# Side-chain swaps in a minibinder against a Corynebacterium effector-binding domain

The target was the bacterial transcription activator effector binding domain-containing protein of Corynebacterium vitaeruminis.

Target sequence: MNVSVASHPSFHVLGRSRKLAAEDFGVFSAVVREELARLLASAGHEVSEFRTVYFGAPGRSLEVAVTVVVDALLSDAKAIVDADPEHAPELTEFPAKRVWRAEWSGPREEIGDAWQRFGEAVLAAGGSLGQLAWEDEAQGPAAETRSVTMFWAEA

Starting minibinder: MSSERYREVIYILLELLANDEIISREEFEELIKDLDPAEQEELLTLYALVQEQVRRRRRRRRR

Co-folded model of the target and the binder:
């Protein structure tokens, strides 16, 4: 797996986080993605991409956030939260970081192995792995194959 | 507004998943009866996904 180092800008996301058993990630993601797509569509924004954030090593992390990047629509995202602070998704900011980056495409069930290979490739290149990682996946027709860009923050 | 109730129902679905809870389809339909038909149809699909996952987990807990 080819890996590279990059500067990743800060970003704001609207989404939901949970500590989950790994077997629940798929259902959790499906529920939250549908919610975010509906809420942002009602505000006039068609979701084109989802960002899943892992608070720890992917595959071992029990805490995940399913999100949409809202930097270009921050005022609308704030309005969504303010209209229903008890039940709305959360608005969260992440600082700029140096990250390792890789692109991956393959069967949905193999994403965990892809993350493991990504981590191994970073270590083989002499890099270090932090406690924050994320993946970007384009919104589109349902497919058996996933295409994601993976990011892992330096330690 | 319907978006507020919709978000509350999403929250309930996520709590059902986290707490290994089952509710009947009839009880869930009562929670969503005042929402638009399109929202109801979507939420029933999500309800089915969540409840099937909870049932699978309950079956595996005996191992």
């Amino acid at each position: 797996m080819n890996v590279s180092v990059a500067s990743h800008p800060s970003f704001h996301v609207l989404g939901r986080s949970r500590k989950l058993a790994a077997e629940d990630f798929g259902v959790f993601s499906a529920v939250v993605r549908e919610e975010l797509a509906r809420l942002l569509a009602s505000a006039g924004h068609e979701v084109s991409e989802f960002r899943t954030v892992y608070f720890g090593a992917p595959g071992r992390s029990l805490e995940v956030a399913v999100t949409v990047v809202v930097d270009a629509l921050l005022s609308d995202a704030k309005a969504i939260v303010d209209a229903d602070p008890e039940h709305a998704p959360e608005l969260t900011e992440f600082p700029a970081k140096r990250v390792w980056r890789a692109e991956w495409s393959g069967p949905r069930e193999e994403i965990g192995d892809a993350w493991q290979r990504f981590g191994e490739a970073v270590l083989a290149a002499g890099g270090s792995l932090g406690q924050l990682a994320w993946e970007d996946e384009a919104q589109g027709p349902a497919a058996e194959t996933r295409s994601v860009t993976m990011f892992w923050a330096e330690a | 507004m319907s978006s507020e109730r919709y978000r509350e129902v999403i929250y309930i679905l996520l709590e059902l998943l986290a707490n290994d809870e089952i509710i009947s389809r009839e009880e869930f339909e009562e929670l969503i009866k005042d929402l638009d038909p399109a929202e109801q149809e979507e939420l029933l699909t999500l309800y089915a996904l969540v409840q099937e996952q909870v049932r699978r987990r309950r079956r595996r807990r005996r191992r």

All structures and outcomes here come from computation, and no affinity was measured.

## 1. S3E/Y11R/E42R

S3E/Y11R/E42R ranked higher than the starting design and became the baseline, the design carried forward for comparison. In the binder's third helix, Glu42 had formed a salt bridge with target Arg38 but sat near the like-charged Glu34. Arg42 reversed that arrangement, pairing with Glu34, while the binder's new Glu3 and existing Glu39 bridged to Arg38. In the first helix, Arg11 touched target His87 as tyrosine had. Better charge pairing plausibly helped, though no swap was isolated.

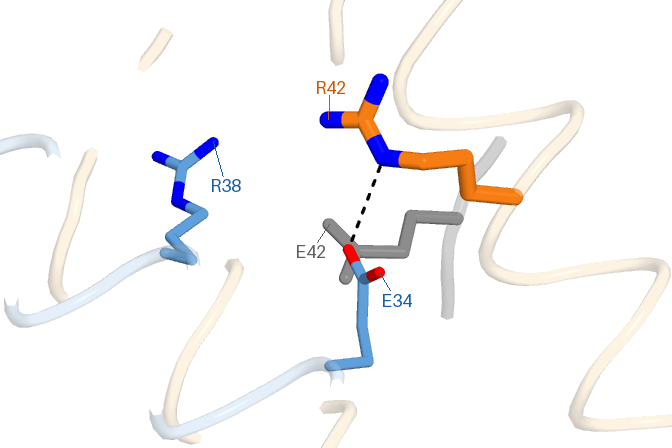
E42R with target Glu34 and Arg38, showing the old side chain in gray, the new one in orange and the target's residues in blue. Only one of the repeated predictions is pictured each time, with dashes for its possible hydrogen bonds; only those that persist from model to model count as bonds in the text.

## 2. E3Q/R11E

E3Q/R11E was predicted to impair binding, and the baseline stood. Binder Glu11 gained a salt bridge to target Arg16 and a hydrogen bond to His87. However, neutral Gln3 gave up the bridge to target Arg38, and binder Tyr6 lost its hold on Glu34. Those losses may have outweighed the new bonds.

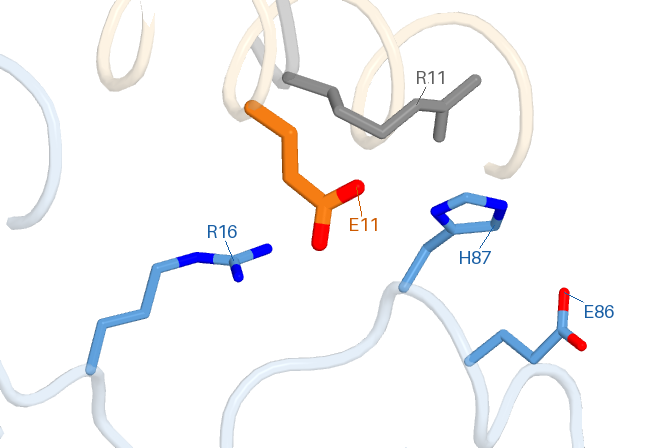
R11E with target Arg16, Glu86 and His87.

## 3. Y6F/R11M/R42I

Y6F/R11M/R42I was predicted to be tolerated, leaving the baseline in place. Without a hydroxyl, binder Phe6 could not hydrogen-bond to target Glu34, but it still lay against Arg38. Met11 kept the contact with target His87, and Ile42 touched Glu34 without a salt bridge. Nonpolar contact apparently sufficed at these positions.

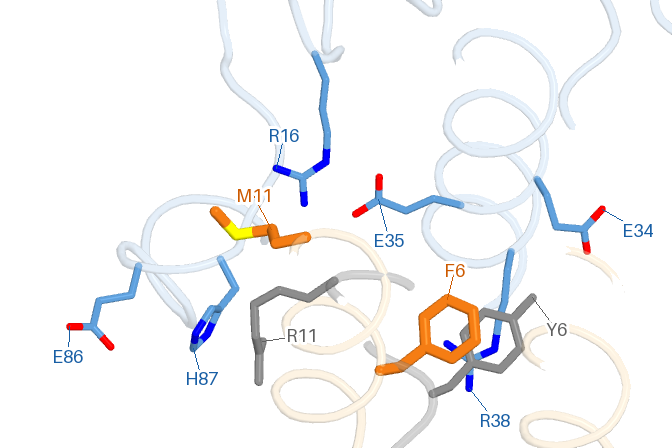
Y6F and R11M with target Arg16, Glu34, Glu35, Arg38, Glu86 and His87.

## 4. E3Q/I10R

E3Q/I10R ranked far lower than the baseline and gave no reliable bound structure. Binder Ile10 had rested against target Val31 and Glu35. Because E3Q had also appeared in the milder setback of candidate 2, suspicion fell on Arg10, whose charge may have been hard to accommodate despite the acids nearby.

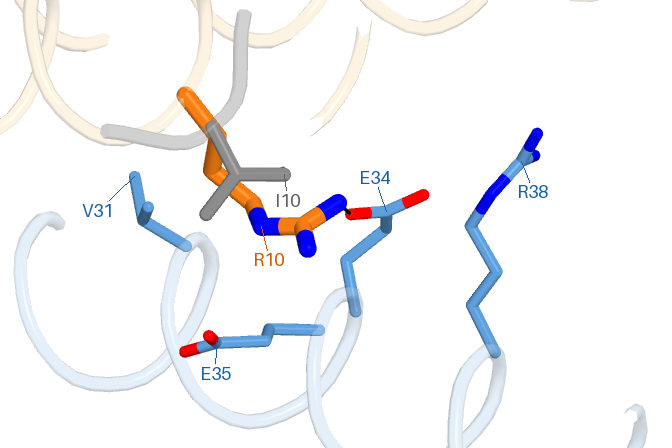
I10R with target Val31, Glu34, Glu35 and Arg38.

## 5. I10K/L13A

With I10K/L13A, predicted binding diminished sharply, and the binder again could not be placed with confidence. Its Leu13 had only grazed target Val31, so replacing Ile10 with a charged residue was the likelier cause. Alanine at position 13 might also have weakened the binder's own packing.

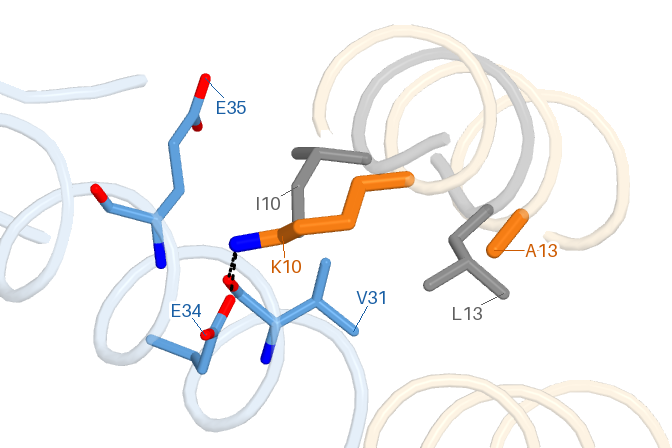
I10K and L13A with target Val31, Glu34 and Glu35.

## 6. E39W/L46H

E39W/L46H was predicted to be severely damaging, and the binding geometry became uncertain. Both swaps lay in the binder's third helix. Tryptophan removed the charge that had paired with target Arg38, while polar histidine replaced a leucine covering target Ala30, Val31 and Glu34. Either could have been responsible.

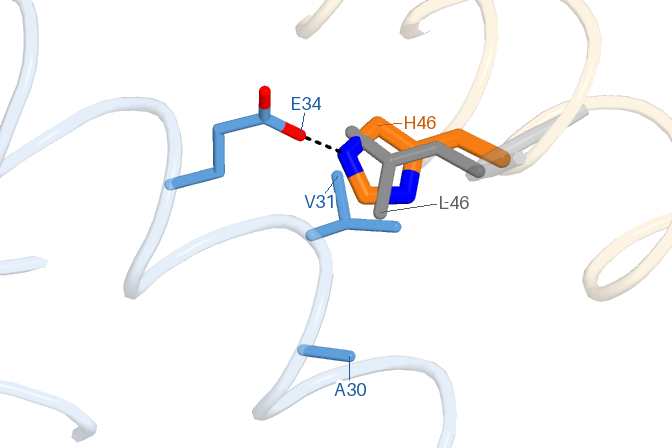
L46H with target Ala30, Val31 and Glu34.

## 7. R7L/A18D

R7L/A18D was predicted to improve binding and became the baseline. In the binder's first helix, position 7 traded a salt bridge with target Asp84, in a loop, for hydrophobic contact with target Leu39. Binder Ala18 had scarcely reached the target's Arg18, on a strand, whereas Asp18 formed a salt bridge with it. Each swap matched the chemistry of its neighbor, and either or both may have helped.

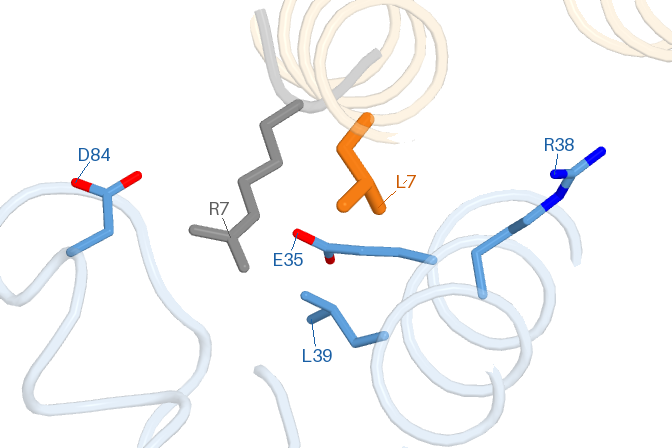
R7L with target Glu35, Arg38, Leu39 and Asp84.

## 8. R42K/R60A

R42K/R60A ranked level with the baseline and was not adopted. Binder Lys42 preserved the salt bridge to target Glu34, though not arginine's packing against it. Near the binder's C-terminus, Ala60 gave up a bridge to target Glu23. That pair probably contributed little, as is common for charges exposed to water.

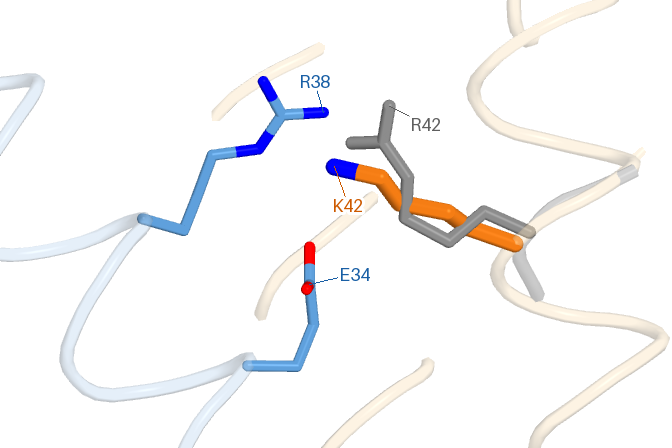
R42K with target Glu34 and Arg38.

## 9. I10L/L17F/E39D

The candidate carrying I10L/L17F/E39D was predicted to bind more tightly, and it took over as the baseline. Binder Leu17 had touched target Val27 and Phe28, and the broader ring of Phe17 also reached Leu20 and Asp24. Leu10 retained isoleucine's contacts with target Glu34 and Glu35, and the shorter Asp39 still paired with Arg38. Binder Leu14 also gained contact with target Val32. Fuller hydrophobic coverage was a reasonable explanation, although Phe17 was not tested alone.

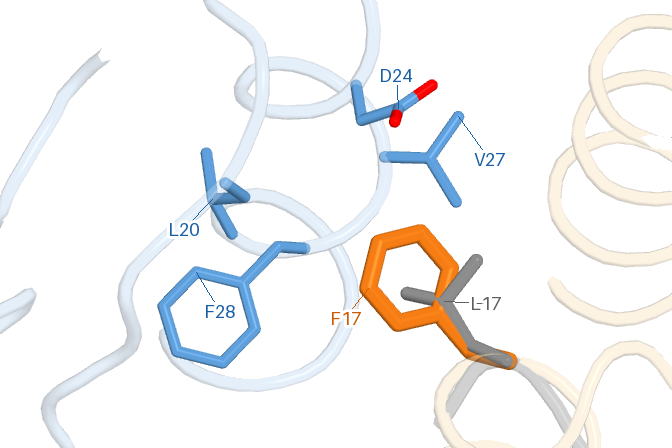
L17F with target Leu20, Asp24, Val27 and Phe28.

## 10. D18E/R60A

D18E/R60A left predicted binding about the same, so the baseline was kept. Binder Glu18 maintained the salt bridge to target Arg18 and also lay against it, suggesting that either acid could serve. Ala60 lost the bridges to target Glu23 and Asp24, a further sign that binder Arg60 was dispensable.

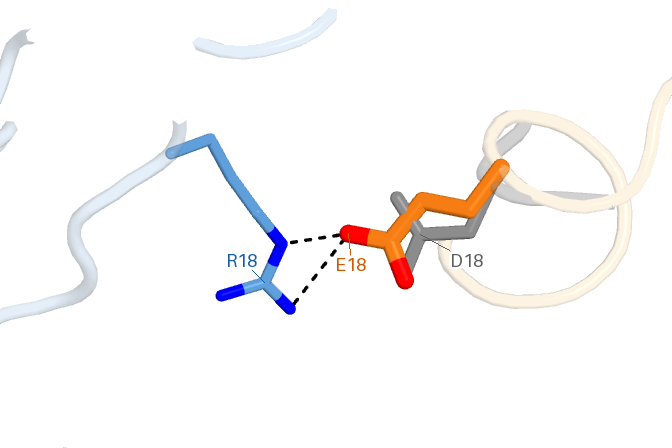
D18E with target Arg18.

## 11. L7N/L10F/F17Y

L7N/L10F/F17Y ranked far below the baseline. Binder Asn7 lost the hydrophobic contact with target Leu39. Tyr17 hydrogen-bonded to the backbone of target Asp24 and kept Val27 and Phe28, but no longer met Leu20. Phe10 touched the same target glutamates as leucine, yet binder Tyr6 and Arg42 lost their packing against Glu34, perhaps displaced by the ring.

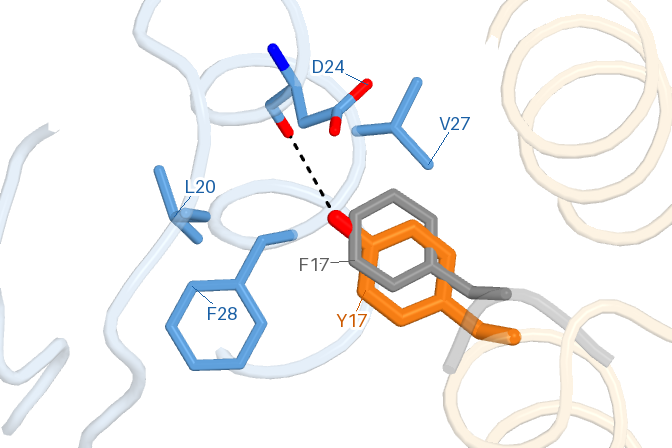
F17Y with target Leu20, Asp24, Val27 and Phe28.

## 12. Y6E/F17Y/Q53H

Weaker binding was predicted for Y6E/F17Y/Q53H. Binder Glu6 bridged to target Arg38 but brought a negative charge close to Glu34. Binder Glu3 and Asp39 both lost their bridges to that arginine, so the added acid seemed to compete with them. Tyr17 again missed target Leu20. In the third helix, His53 kept glutamine's hydrogen bond to target Asp24 but not the one to the Glu23 backbone.

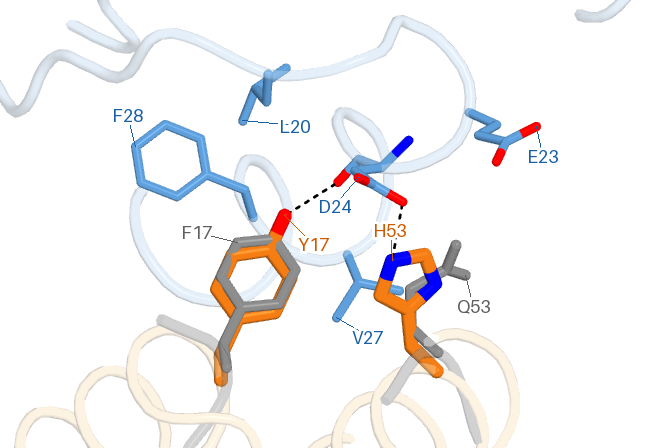
F17Y and Q53H with target Leu20, Glu23, Asp24, Val27 and Phe28.

## 13. L7H/D18E/R57Y

L7H/D18E/R57Y ranked lower than the baseline. Binder His7 still reached target Leu39 and added Arg38, while Glu18 kept its salt bridge. Late in the third helix, Tyr57 made no lasting contact where arginine had paired with target Asp24. Since D18E had been tolerated in candidate 10, the lost pair or the greater polarity at position 7 was the more probable cause.

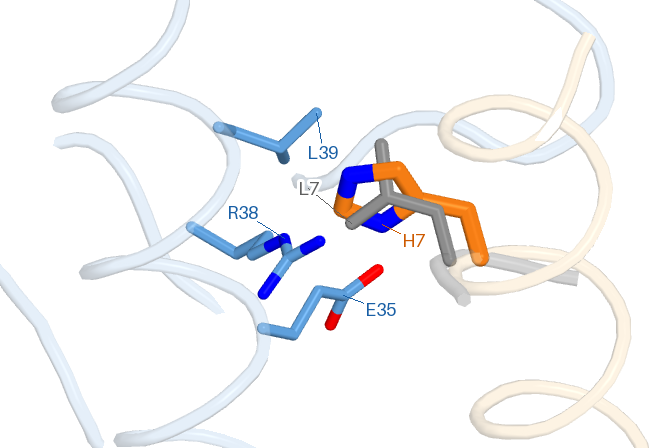
L7H with target Glu35, Arg38 and Leu39.

## 14. L10V/L14A/D18K

L10V/L14A/D18K was predicted to diminish binding. In the middle of the first helix, binder Leu14 had spanned target Arg16, Phe28, Val31 and Val32, whereas alanine only brushed Val31. The smaller Val10 kept target Glu35 but lost Glu34, and Lys18 could not form a salt bridge with target Arg18. Thinner packing and mismatched charge may both have contributed.

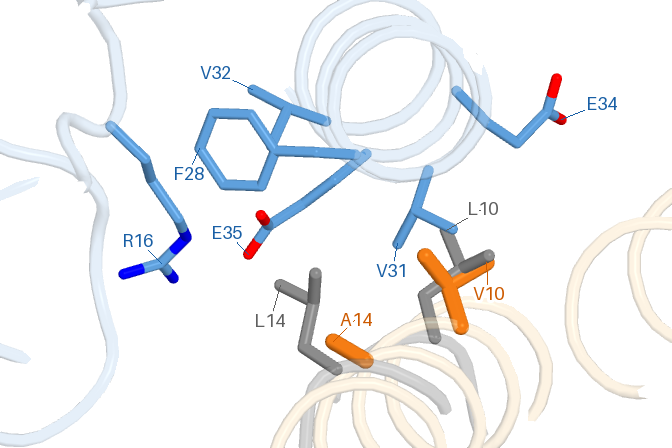
L14A and L10V with target Arg16, Phe28, Val31, Val32, Glu34 and Glu35.

## 15. L7N/L14K/R42Q

For L7N/L14K/R42Q, the predicted loss of binding was large. Binder Lys14 found a salt bridge with target Glu35, but it sat near the positive Arg16 and abandoned Phe28 and Val32. Asn7 again largely lost target Leu39, and Gln42 exchanged the salt bridge to Glu34 for a hydrogen bond. As uncharged Ile42 had been tolerated earlier, the loss of the leucines seemed the greater problem.

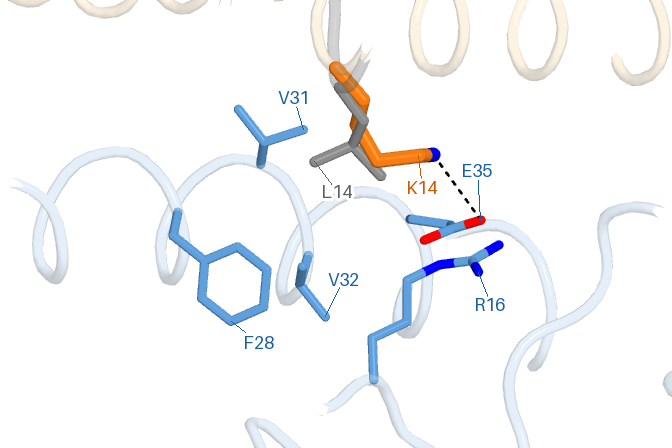
L14K with target Arg16, Phe28, Val31, Val32 and Glu35.

## 16. L10Q/D18R/R57Y

L10Q/D18R/R57Y ranked much lower and yielded no dependable model of the complex. The swaps made binder position 10 polar, put a positive charge opposite target Arg18, and removed the arginine that had paired with target Asp24. Their effects could not be separated, but the result echoed those with arginine and lysine at position 10.

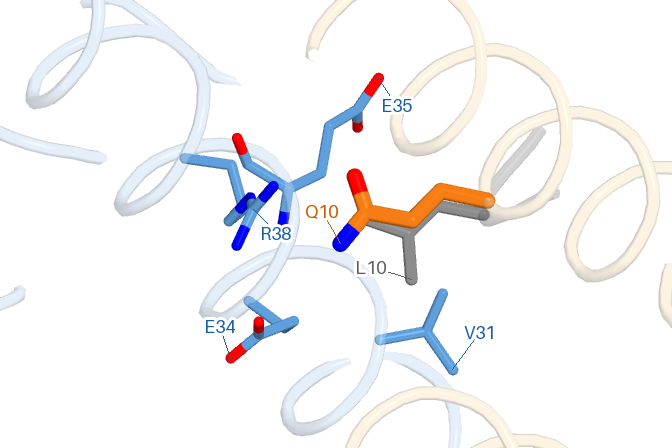
L10Q with target Val31, Glu34, Glu35 and Arg38.

## 17. D18Y/L46E/L49A

D18Y/L46E/L49A was predicted to bind far more weakly. Binder Leu46 had lain against target Ala30 and Glu34. Glutamate lost that packing and brought like charges together, probably explaining why binder Arg42 also let go of Glu34. Ala49 fell short of target Val27, which leucine had covered. Tyr18 touched target Arg18 and Phe28 and made a backbone hydrogen bond, but the salt bridge was gone.

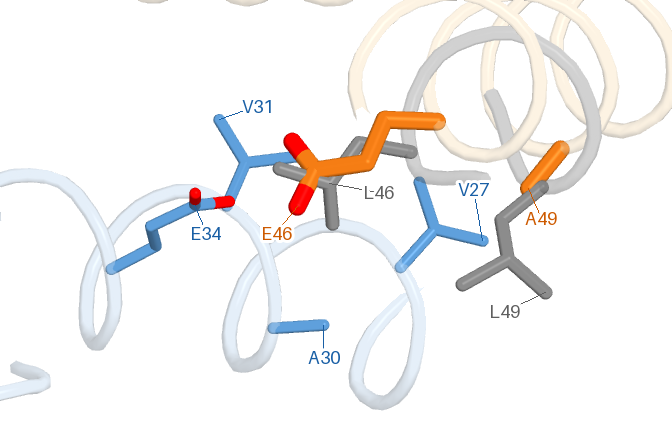
L46E and L49A with target Val27, Ala30, Val31 and Glu34.

## 18. E3R/L13K/R60F

E3R/L13K/R60F was predicted to impair binding greatly. Binder Arg3 could not pair with target Arg38 and lay against Ser42 instead. Neither Lys13 nor Phe60 made a persistent contact, and binder Leu14 and Leu49 lost packing. Charge reversal at position 3 may have mattered, but the contacts did not fully explain so large a drop.

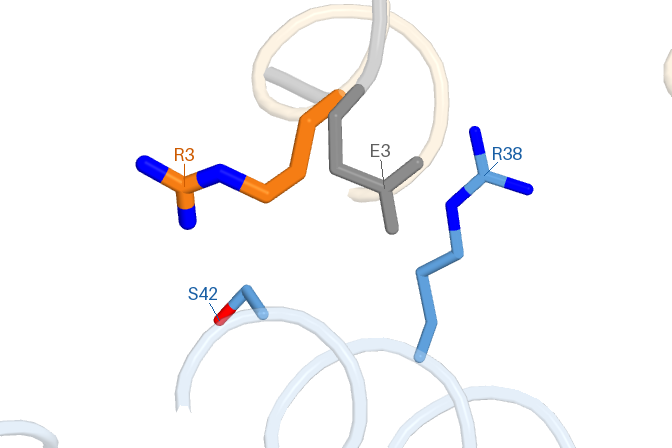
E3R with target Arg38 and Ser42.

## The resulting design

Candidate 9 was the best overall, ranking far higher than the start with a confidently predicted interface. It carried S3E/R7L/I10L/Y11R/L17F/A18D/E39D/E42R.

Final sequence: MSEERYLEVLRILLELFDNDEIISREEFEELIKDLDPADQERLLTLYALVQEQVRRRRRRRRR

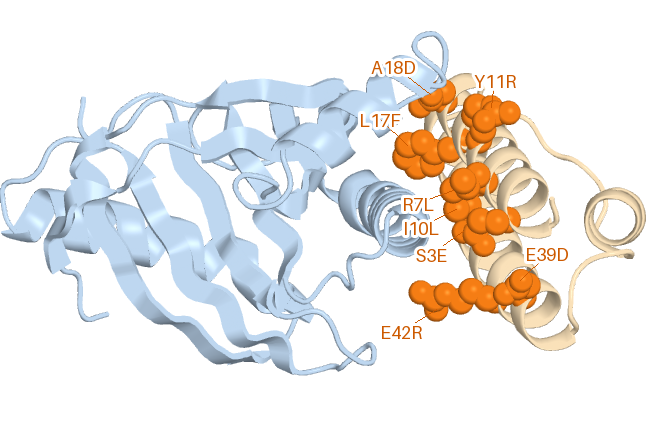
The whole final complex, with the target in pale blue, the binder in pale orange and the side chains that differ from the start as orange spheres.

## What the target wants from a binder

The predictions favored a hydrophobic center bordered by matched charges, although the preferences were inferred from swaps made in groups. In the binder's first helix, that meant leucine at 7 against target Leu39, leucine or isoleucine at 10, leucine at 14 over Phe28, Val31 and Val32, and phenylalanine at 17 reaching Leu20. In the third helix, leucines at 46 and 49 and valine at 50 covered target Ala30 and Val27.

Around this center, the favored binders had acids at 3 and 39 for target Arg38, and an acid at 18 for target Arg18. Glutamine at 53 and arginine at 57 engaged target Asp24. Binder position 42 accepted arginine, lysine or isoleucine beside target Glu34, position 6 either tyrosine or phenylalanine, and position 11 arginine or methionine. Position 60 tolerated alanine.

The predictions argued against polar or charged side chains at binder positions 10, 14 and 46, even where an opposite charge lay within reach. They also disfavored shrinking the central leucines, asparagine or histidine at 7, phenylalanine at 10, tyrosine at 17, and positive charges at 3 or 18, opposite the target's arginines.